A lone phenylalanine stands out on a helical surface lined largely with aliphatic side chains. This surface belongs to the target, a methyl-accepting transducer domain-containing protein from Gammaproteobacteria, and the starting design is a 65-residue minibinder of two helices joined by a loop. Every structure and outcome here is predicted, and none rests on a binding measurement.

Target sequence: MSKQSDIIGSIVQTIRGIADQTNLLALNAAIEAARAGEHGRGFAVVADEVRSLAARTSQATVEIVEVVRKNHDLSTSAVTSMQSSLSRTGLGVELANEAGEVILEIQQGSRHVVDAISQFNSTLQLQ

Starting binder sequence: SEREEAERELYRALRAFQRALERLRAIAREGVSDETFREFEEAAREYDRRAQRLFEALRRFAEVS

Predicted starting complex, target first:
């Protein structure tokens, strides 16, 4: 996990903590507003709004974590694909080298045949 | 660098969001009344603005990385 991913994760955790605390204080404020009766009605409405803000804040952290994770997965996939491509390229080079060795062996063998034929032909010409 | 600037903005936005929460908490501790209603509403709006700016800063930081 990169240093940047650690920073984002830490900040998201802090945001979730803030949202939880906001939700709790809004709930307490709503309870106190209800106990205050008519004098607490406006405060109760705002407390409900604050609780809604806390919920939206928490949901936004979920969405951000998903975006960050998706981007990390795409980067990891790209690195894995590149590593797999490099591995396949390395295997191809190895196979080409092995094929090259076989070709050299065939050429050496073919040269022995050609040399033998040439030696045979030279023998016939000397008669 | 662009990354360093985005990181600085991110931590600044986080601190502003934390202060917005503390403001809400302080007003709630003063007590529920018609007199504190306006302050609480204003603090709630500030909390919302700071949250939006923080998420924007967080997205920018993630994008430059």
């Amino acid at each position: 996990m990169s240093k940047q991913s650690d920073i984002i994760g830490s900040i998201v955790q802090t945001i979730r903590g803030i949202a939880d605390q906001t939700n709790l204080l809004a709930l307490n404020a709503a309870i106190e507003a209800a106990r205050a009766g008519e004098h607490g009605r406006g405060f109760a409405v705002v407390a409900d709004e604050v609780r809604s803000l806390a919920a939206r804040t928490s949901q936004a952290t979920v969405e951000i974590v998903e975006v960050v994770r998706k981007n990390h997965d795409l980067s990891t996939s790209a690195v894995t694909s590149m590593q797999s491509s490099l591995s396949r390229t390395g295997l191809g080079v190895e196979l080409a080298n092995e094929a090259g060795e076989v070709i050299l062996e065939i050429q050496q063998g073919s040269r022995h045949v050609v040399d033998a034929i040439s030696q045979f032909n030279s023998t016939l010409q000397l008669q | 660098s662009e990354r360093e600037e985005a990181e600085r903005e991110l931590y600044r936005a986080l601190r502003a969001f934390q202060r917005a929460l503390e403001r809400l908490r302080a007003i709630a501790r003063e007590g529920v009344s018609d007199e504190t209603f306006r302050e609480f509403e204003e603090a709630a709006r500030e909390y919302d603005r700071r949250a939006q700016r923080l998420f924007e800063a967080l997205r920018r930081f993630a994008e430059v990385s």

## Round 1: L58→I

The edit L58→I moves a side-chain branch closer to the backbone in binder helix 2. The starting design cannot be placed reliably on the target, so the contacts of L58 are unknown. The edit is expected to hurt. The variant's placement is also uncertain, leaving no contacts to explain the result.

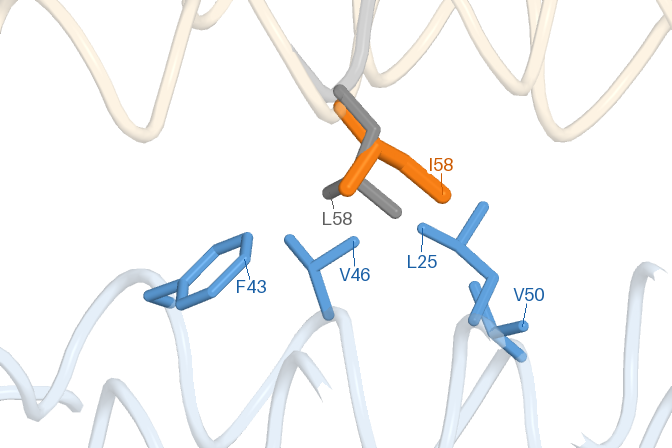
Binder edit L58→I near target L25, F43, V46 and V50, with the old binder overlaid on the new pose (old side chain gray, new one orange, target residues blue). Dashes in these pictures mark polar contacts in a single prediction; the text goes by what most predictions agree on, which may be fewer bonds.

## Round 2: Y11→H

In helix 1 of the starting design, Y11→H puts a smaller, more polar ring in place of a tyrosine with no assignable partners. This variant is expected to be a weaker binder. It also lacks a dependable binding mode, so the cause remains open.

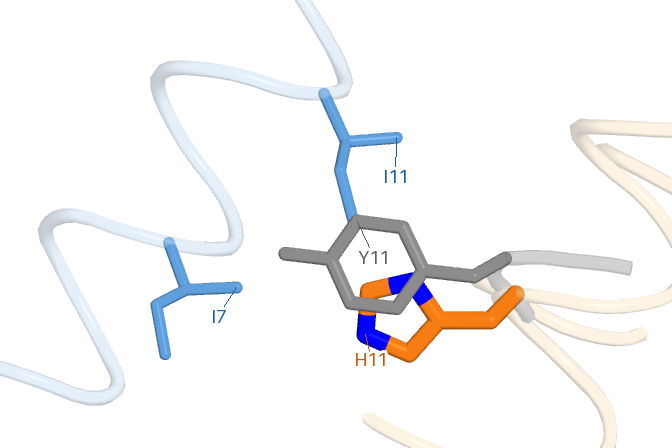
Binder edit Y11→H beside target I7 and I11.

## Round 3: A44→I

A44→I adds hydrophobic bulk to binder helix 2, where the alanine's contacts are likewise unknown. The substitution is expected to hurt, and the starting design stays in place. Isoleucine favors helices less than alanine does, but no reliable complex emerges to support an explanation.

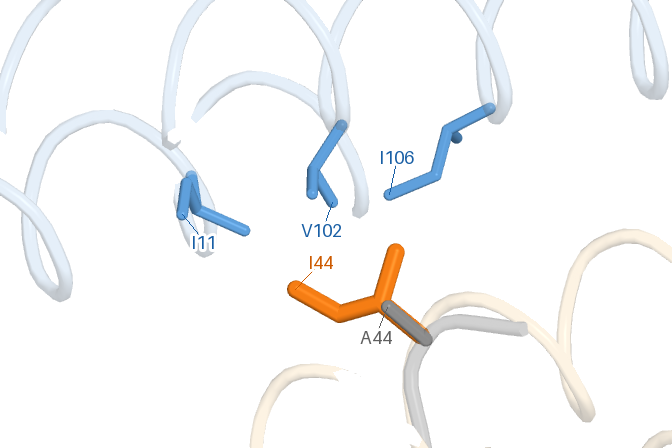
Binder edit A44→I near target I11, V102 and I106, with the old binder overlaid on the new pose.

## Round 4: L21→F

L21→F introduces an aromatic ring into binder helix 1, replacing a leucine with no established contacts. The result is expected to be a much stronger binder and becomes the best design so far. The complex is now well defined, with binder F21 lying against target I18, Q21, T22 and L25. These residues span two helical turns, and the broad ring probably covers them well enough to settle the binder in one orientation.

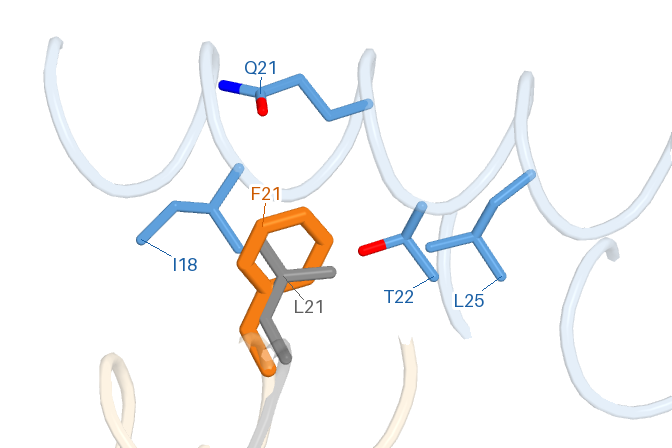
Binder edit L21→F beside target I18, Q21, T22 and L25.

## Round 5: F17→L

With F21 carried forward, F17→L removes a helix 1 ring that touches target I15 and I18. A weaker binder is expected, and the edit is dropped. Leucine keeps I18 but no longer reaches I15, which suggests that it is too small for this space. Binder L14, Q18 and A28 gain contacts, while binder F40 loses target L25 and binder A62 loses its backbone hydrogen bond to target Q4.

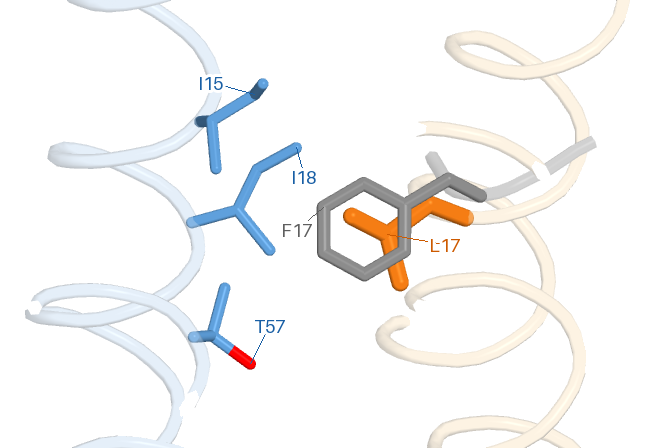
Binder edit F17→L beside target I15, I18 and T57.

## Round 6: V32→I

V32→I enlarges a binder loop residue that rests on target E32, A33 and F43, the site's lone phenylalanine. The edit is expected to hurt, so valine stays. Isoleucine has the same partners, but binder F40 loses target A29 and the hydrogen bond from binder A62 to target Q4 disappears. The added bulk may displace the binder without reaching anything new.

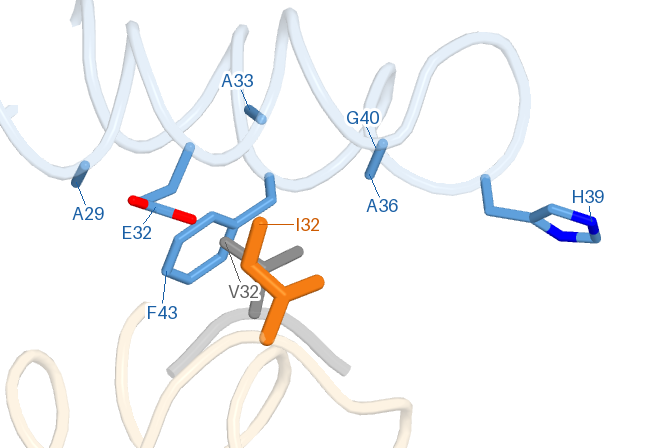
Binder edit V32→I among target residues including E32, A33, A36 and F43.

## Round 7: F55→Y

F55→Y adds a hydroxyl to a binder helix 2 ring surrounded by target I15, T57, A60, T61 and I64. The variant is expected to be a far weaker binder than the best design so far. It no longer docks reliably, so its contacts cannot be assigned. Plausibly, this enclosed position offers the hydroxyl too little room or no suitable hydrogen-bond partner.

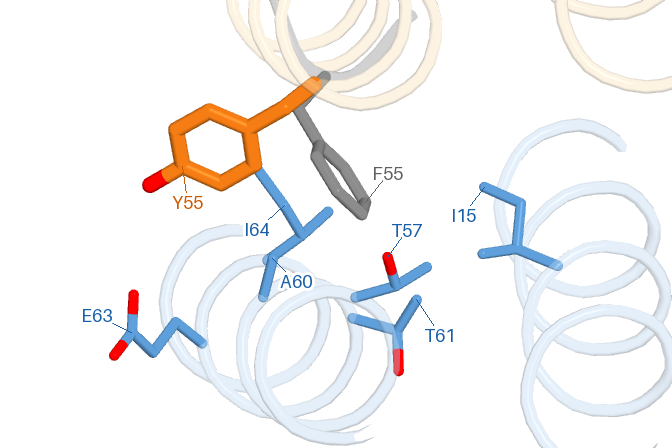
Binder edit F55→Y among target I15, T57, A60, T61, E63 and I64.

## Round 8: D34→E

D34→E lengthens an acidic side chain that only grazes target H39 from the start of binder helix 2. The edit is expected to make little difference and is not kept. Glutamate makes no persistent target contact, consistent with a peripheral position where either acid serves.

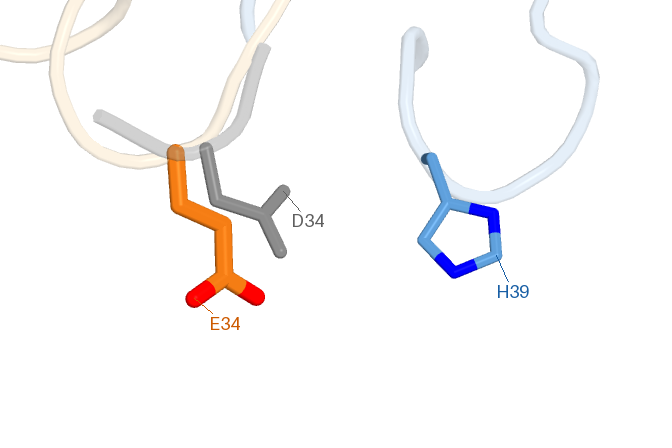
Binder edit D34→E near target H39.

## Round 9: A28→V

Near the end of binder helix 1, A28→V replaces an alanine that just brushes target L25 and E32. This edit is expected to help, and it joins F21 in the best design so far. Valine sits against target L25 and A29, probably filling space that alanine leaves open. Binder Q18 also gains target I18, although binder F21 and F40 lose target L25 and binder V32 loses target A33.

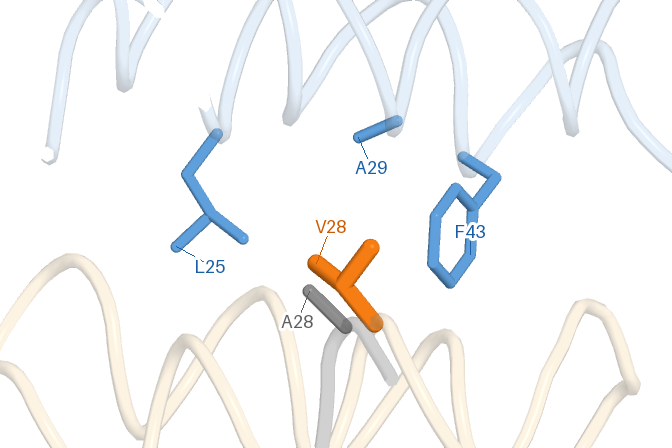
Binder edit A28→V beside target L25, A29 and F43.

## Round 10: L10→E

L10→E places a charge in binder helix 1, where leucine meets target I11. It is expected to hurt substantially and is discarded. Glutamate still touches I11, likely at the cost of stripping water from a carboxylate beside a nonpolar side chain. Among other shifts, binder Y11 and L58 lose target I7 and I8, respectively, and a new backbone hydrogen bond from binder A62 to target N71 apparently fails to compensate.

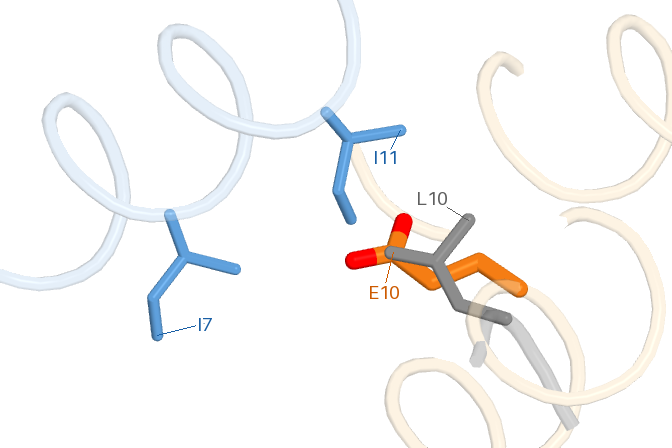
Binder edit L10→E beside target I7 and I11.

## Round 11: F17→Y

F17→Y adds a hydroxyl to binder F17, which touches only target I18 in the best design so far. A much weaker binder is expected. Tyrosine reaches both I15 and I18, but binder F40 loses target A29 and binder A62 loses its hydrogen bond to target Q4. Together with round 5, this suggests that the position needs a side chain that is both large and fully nonpolar.

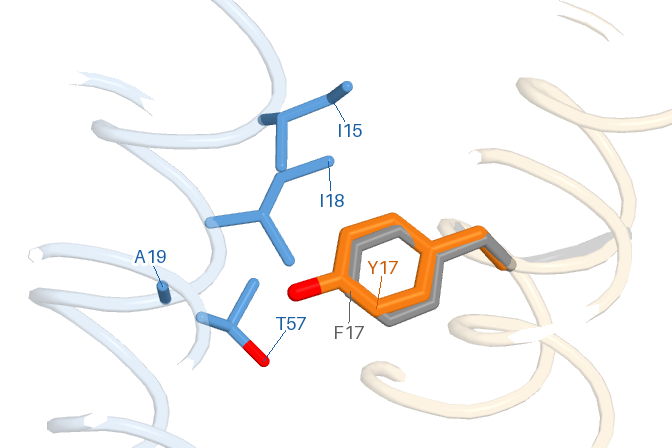
Binder edit F17→Y near target I15, I18, A19 and T57, with the old binder overlaid on the new pose.

## Round 12: F61→P

Late in binder helix 2, F61→P replaces a ring that covers target Q4, I7 and I8. The edit is expected to hurt badly. The variant has no reliable placement, perhaps because proline both removes the aromatic surface and lacks the backbone amide hydrogen that a helix needs.

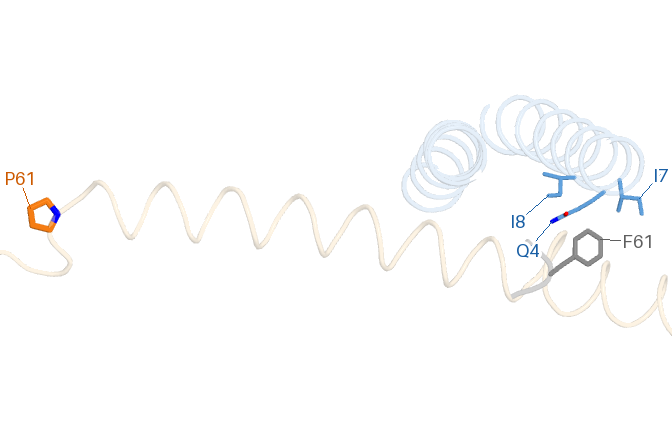
Binder edit F61→P near target Q4, I7 and I8, with the variant overlaid on the earlier pose.

## Round 13: Y47→S

Y47→S shortens a binder helix 2 residue that lies against target T22 and L53 and hydrogen-bonds to T22. This design is expected to be a far weaker binder. Its position on the target becomes uncertain. Serine retains a hydroxyl but is probably too short to supply either the hydrogen bond or the packing.

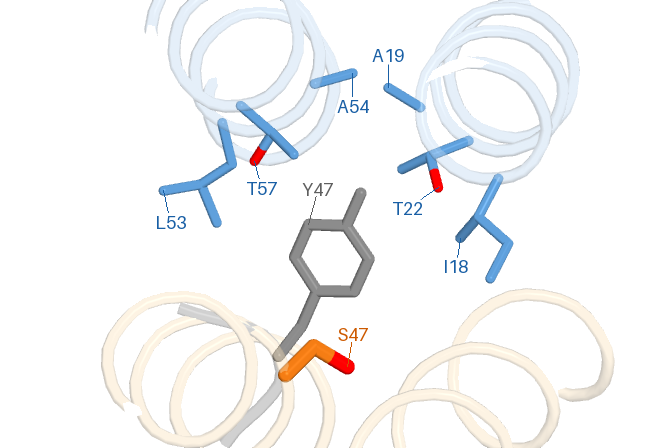
Binder edit Y47→S near target residues including T22 and L53, with the variant overlaid on the earlier pose.

## Round 14: L24→Y

L24→Y puts a large ring into binder helix 1, where leucine contacts target V50. The change is expected to hurt greatly, and leucine is retained. No dependable complex remains to inspect, but tyrosine may crowd the interface or bury its hydroxyl among nonpolar groups.

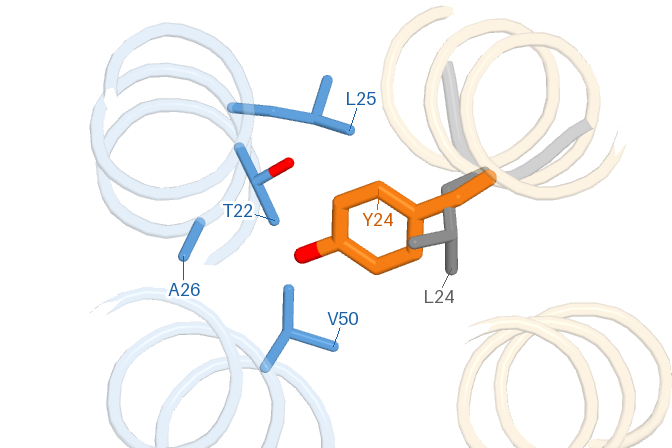
Binder edit L24→Y near target T22, L25, A26 and V50, with the variant overlaid on the earlier pose.

## Round 15: D48→L

D48→L exchanges an acid for a hydrophobic residue where binder helix 2 touches target L53. The variant is expected to be a much weaker binder. Leucine keeps L53 and binder V32 gains target A33, but binder L14, V32 and F37 lose target I11, A36 and V46, respectively. Removing a negative charge near target R56 may contribute, although the best design so far shows no salt bridge there.

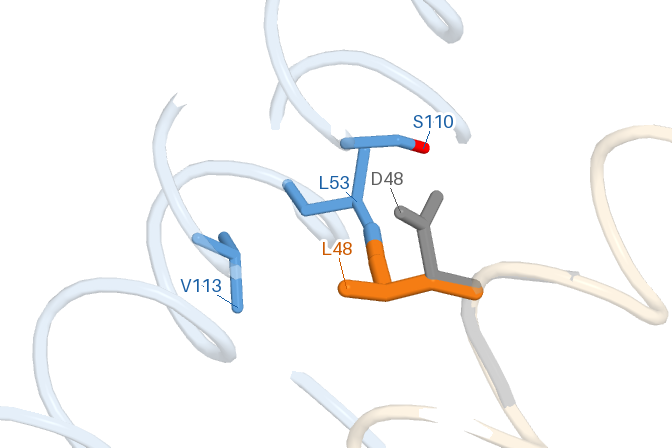
Binder edit D48→L near target L53, S110 and V113, with the old binder overlaid on the new pose.

## Round 16: F37→E

Early in binder helix 2, F37→E substitutes an acid for a ring that contacts target G42, F43 and V46. The edit is expected to help and is kept. Glutamate stays against G42 and F43 but gives up V46, so the contacts do not explain the gain. One possibility is that a negative charge stabilizes the amino-terminal end of this helix.

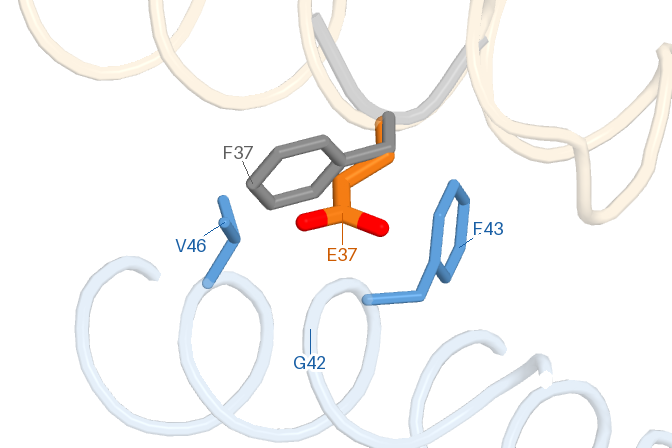
Binder edit F37→E beside target G42, F43 and V46.

## The final design

The best design overall carries L21→F/A28→V/F37→E. Its interface is confidently modelled, and it is expected to be a much stronger binder than the starting design.

Final binder sequence: SEREEAERELYRALRAFQRAFERLRAIVREGVSDETEREFEEAAREYDRRAQRLFEALRRFAEVS

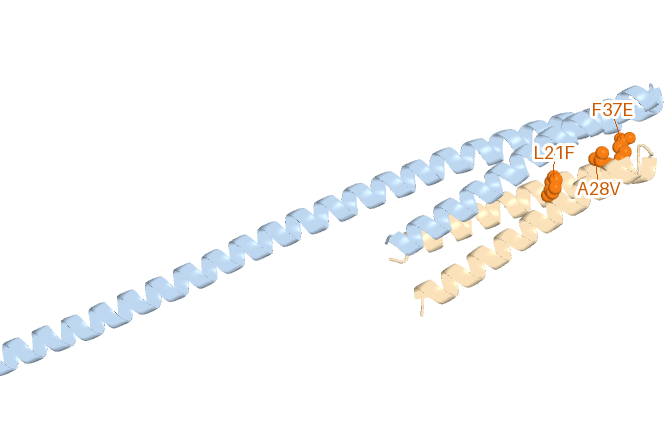
The whole final complex, with the target in pale blue, the binder in pale orange and the side chains that differ from the start as orange spheres.

## What this target wants from a binder

The predictions favor a long, closely fitted nonpolar face across both binder helices. On helix 1, they favor phenylalanine at 21 over target I18, Q21 and T22, and valine at 28 against target L25 and A29. Binder L10, F17 and L24 supply nonpolar partners for target I11, I18 and V50, respectively. Around target F43, binder V32 is preferred to isoleucine and E37 to phenylalanine, while binder F40 makes broad contact but remains untested.

On helix 2, the predictions favor F55 between target I15 and I64, F61 over target I7 and I8, and Y47 hydrogen-bonded to target T22. They also favor keeping binder D48, which forms a salt bridge with target R56 in the final model.

The binder changes they disfavor are a hydroxyl on F17 or F55, a smaller residue at 17 or 47, extra bulk at 24 or 32, an acid at 10, leucine at 48 and proline at 61. Greater hydrophobicity alone is a poor guide, since its predicted effect depends on the position.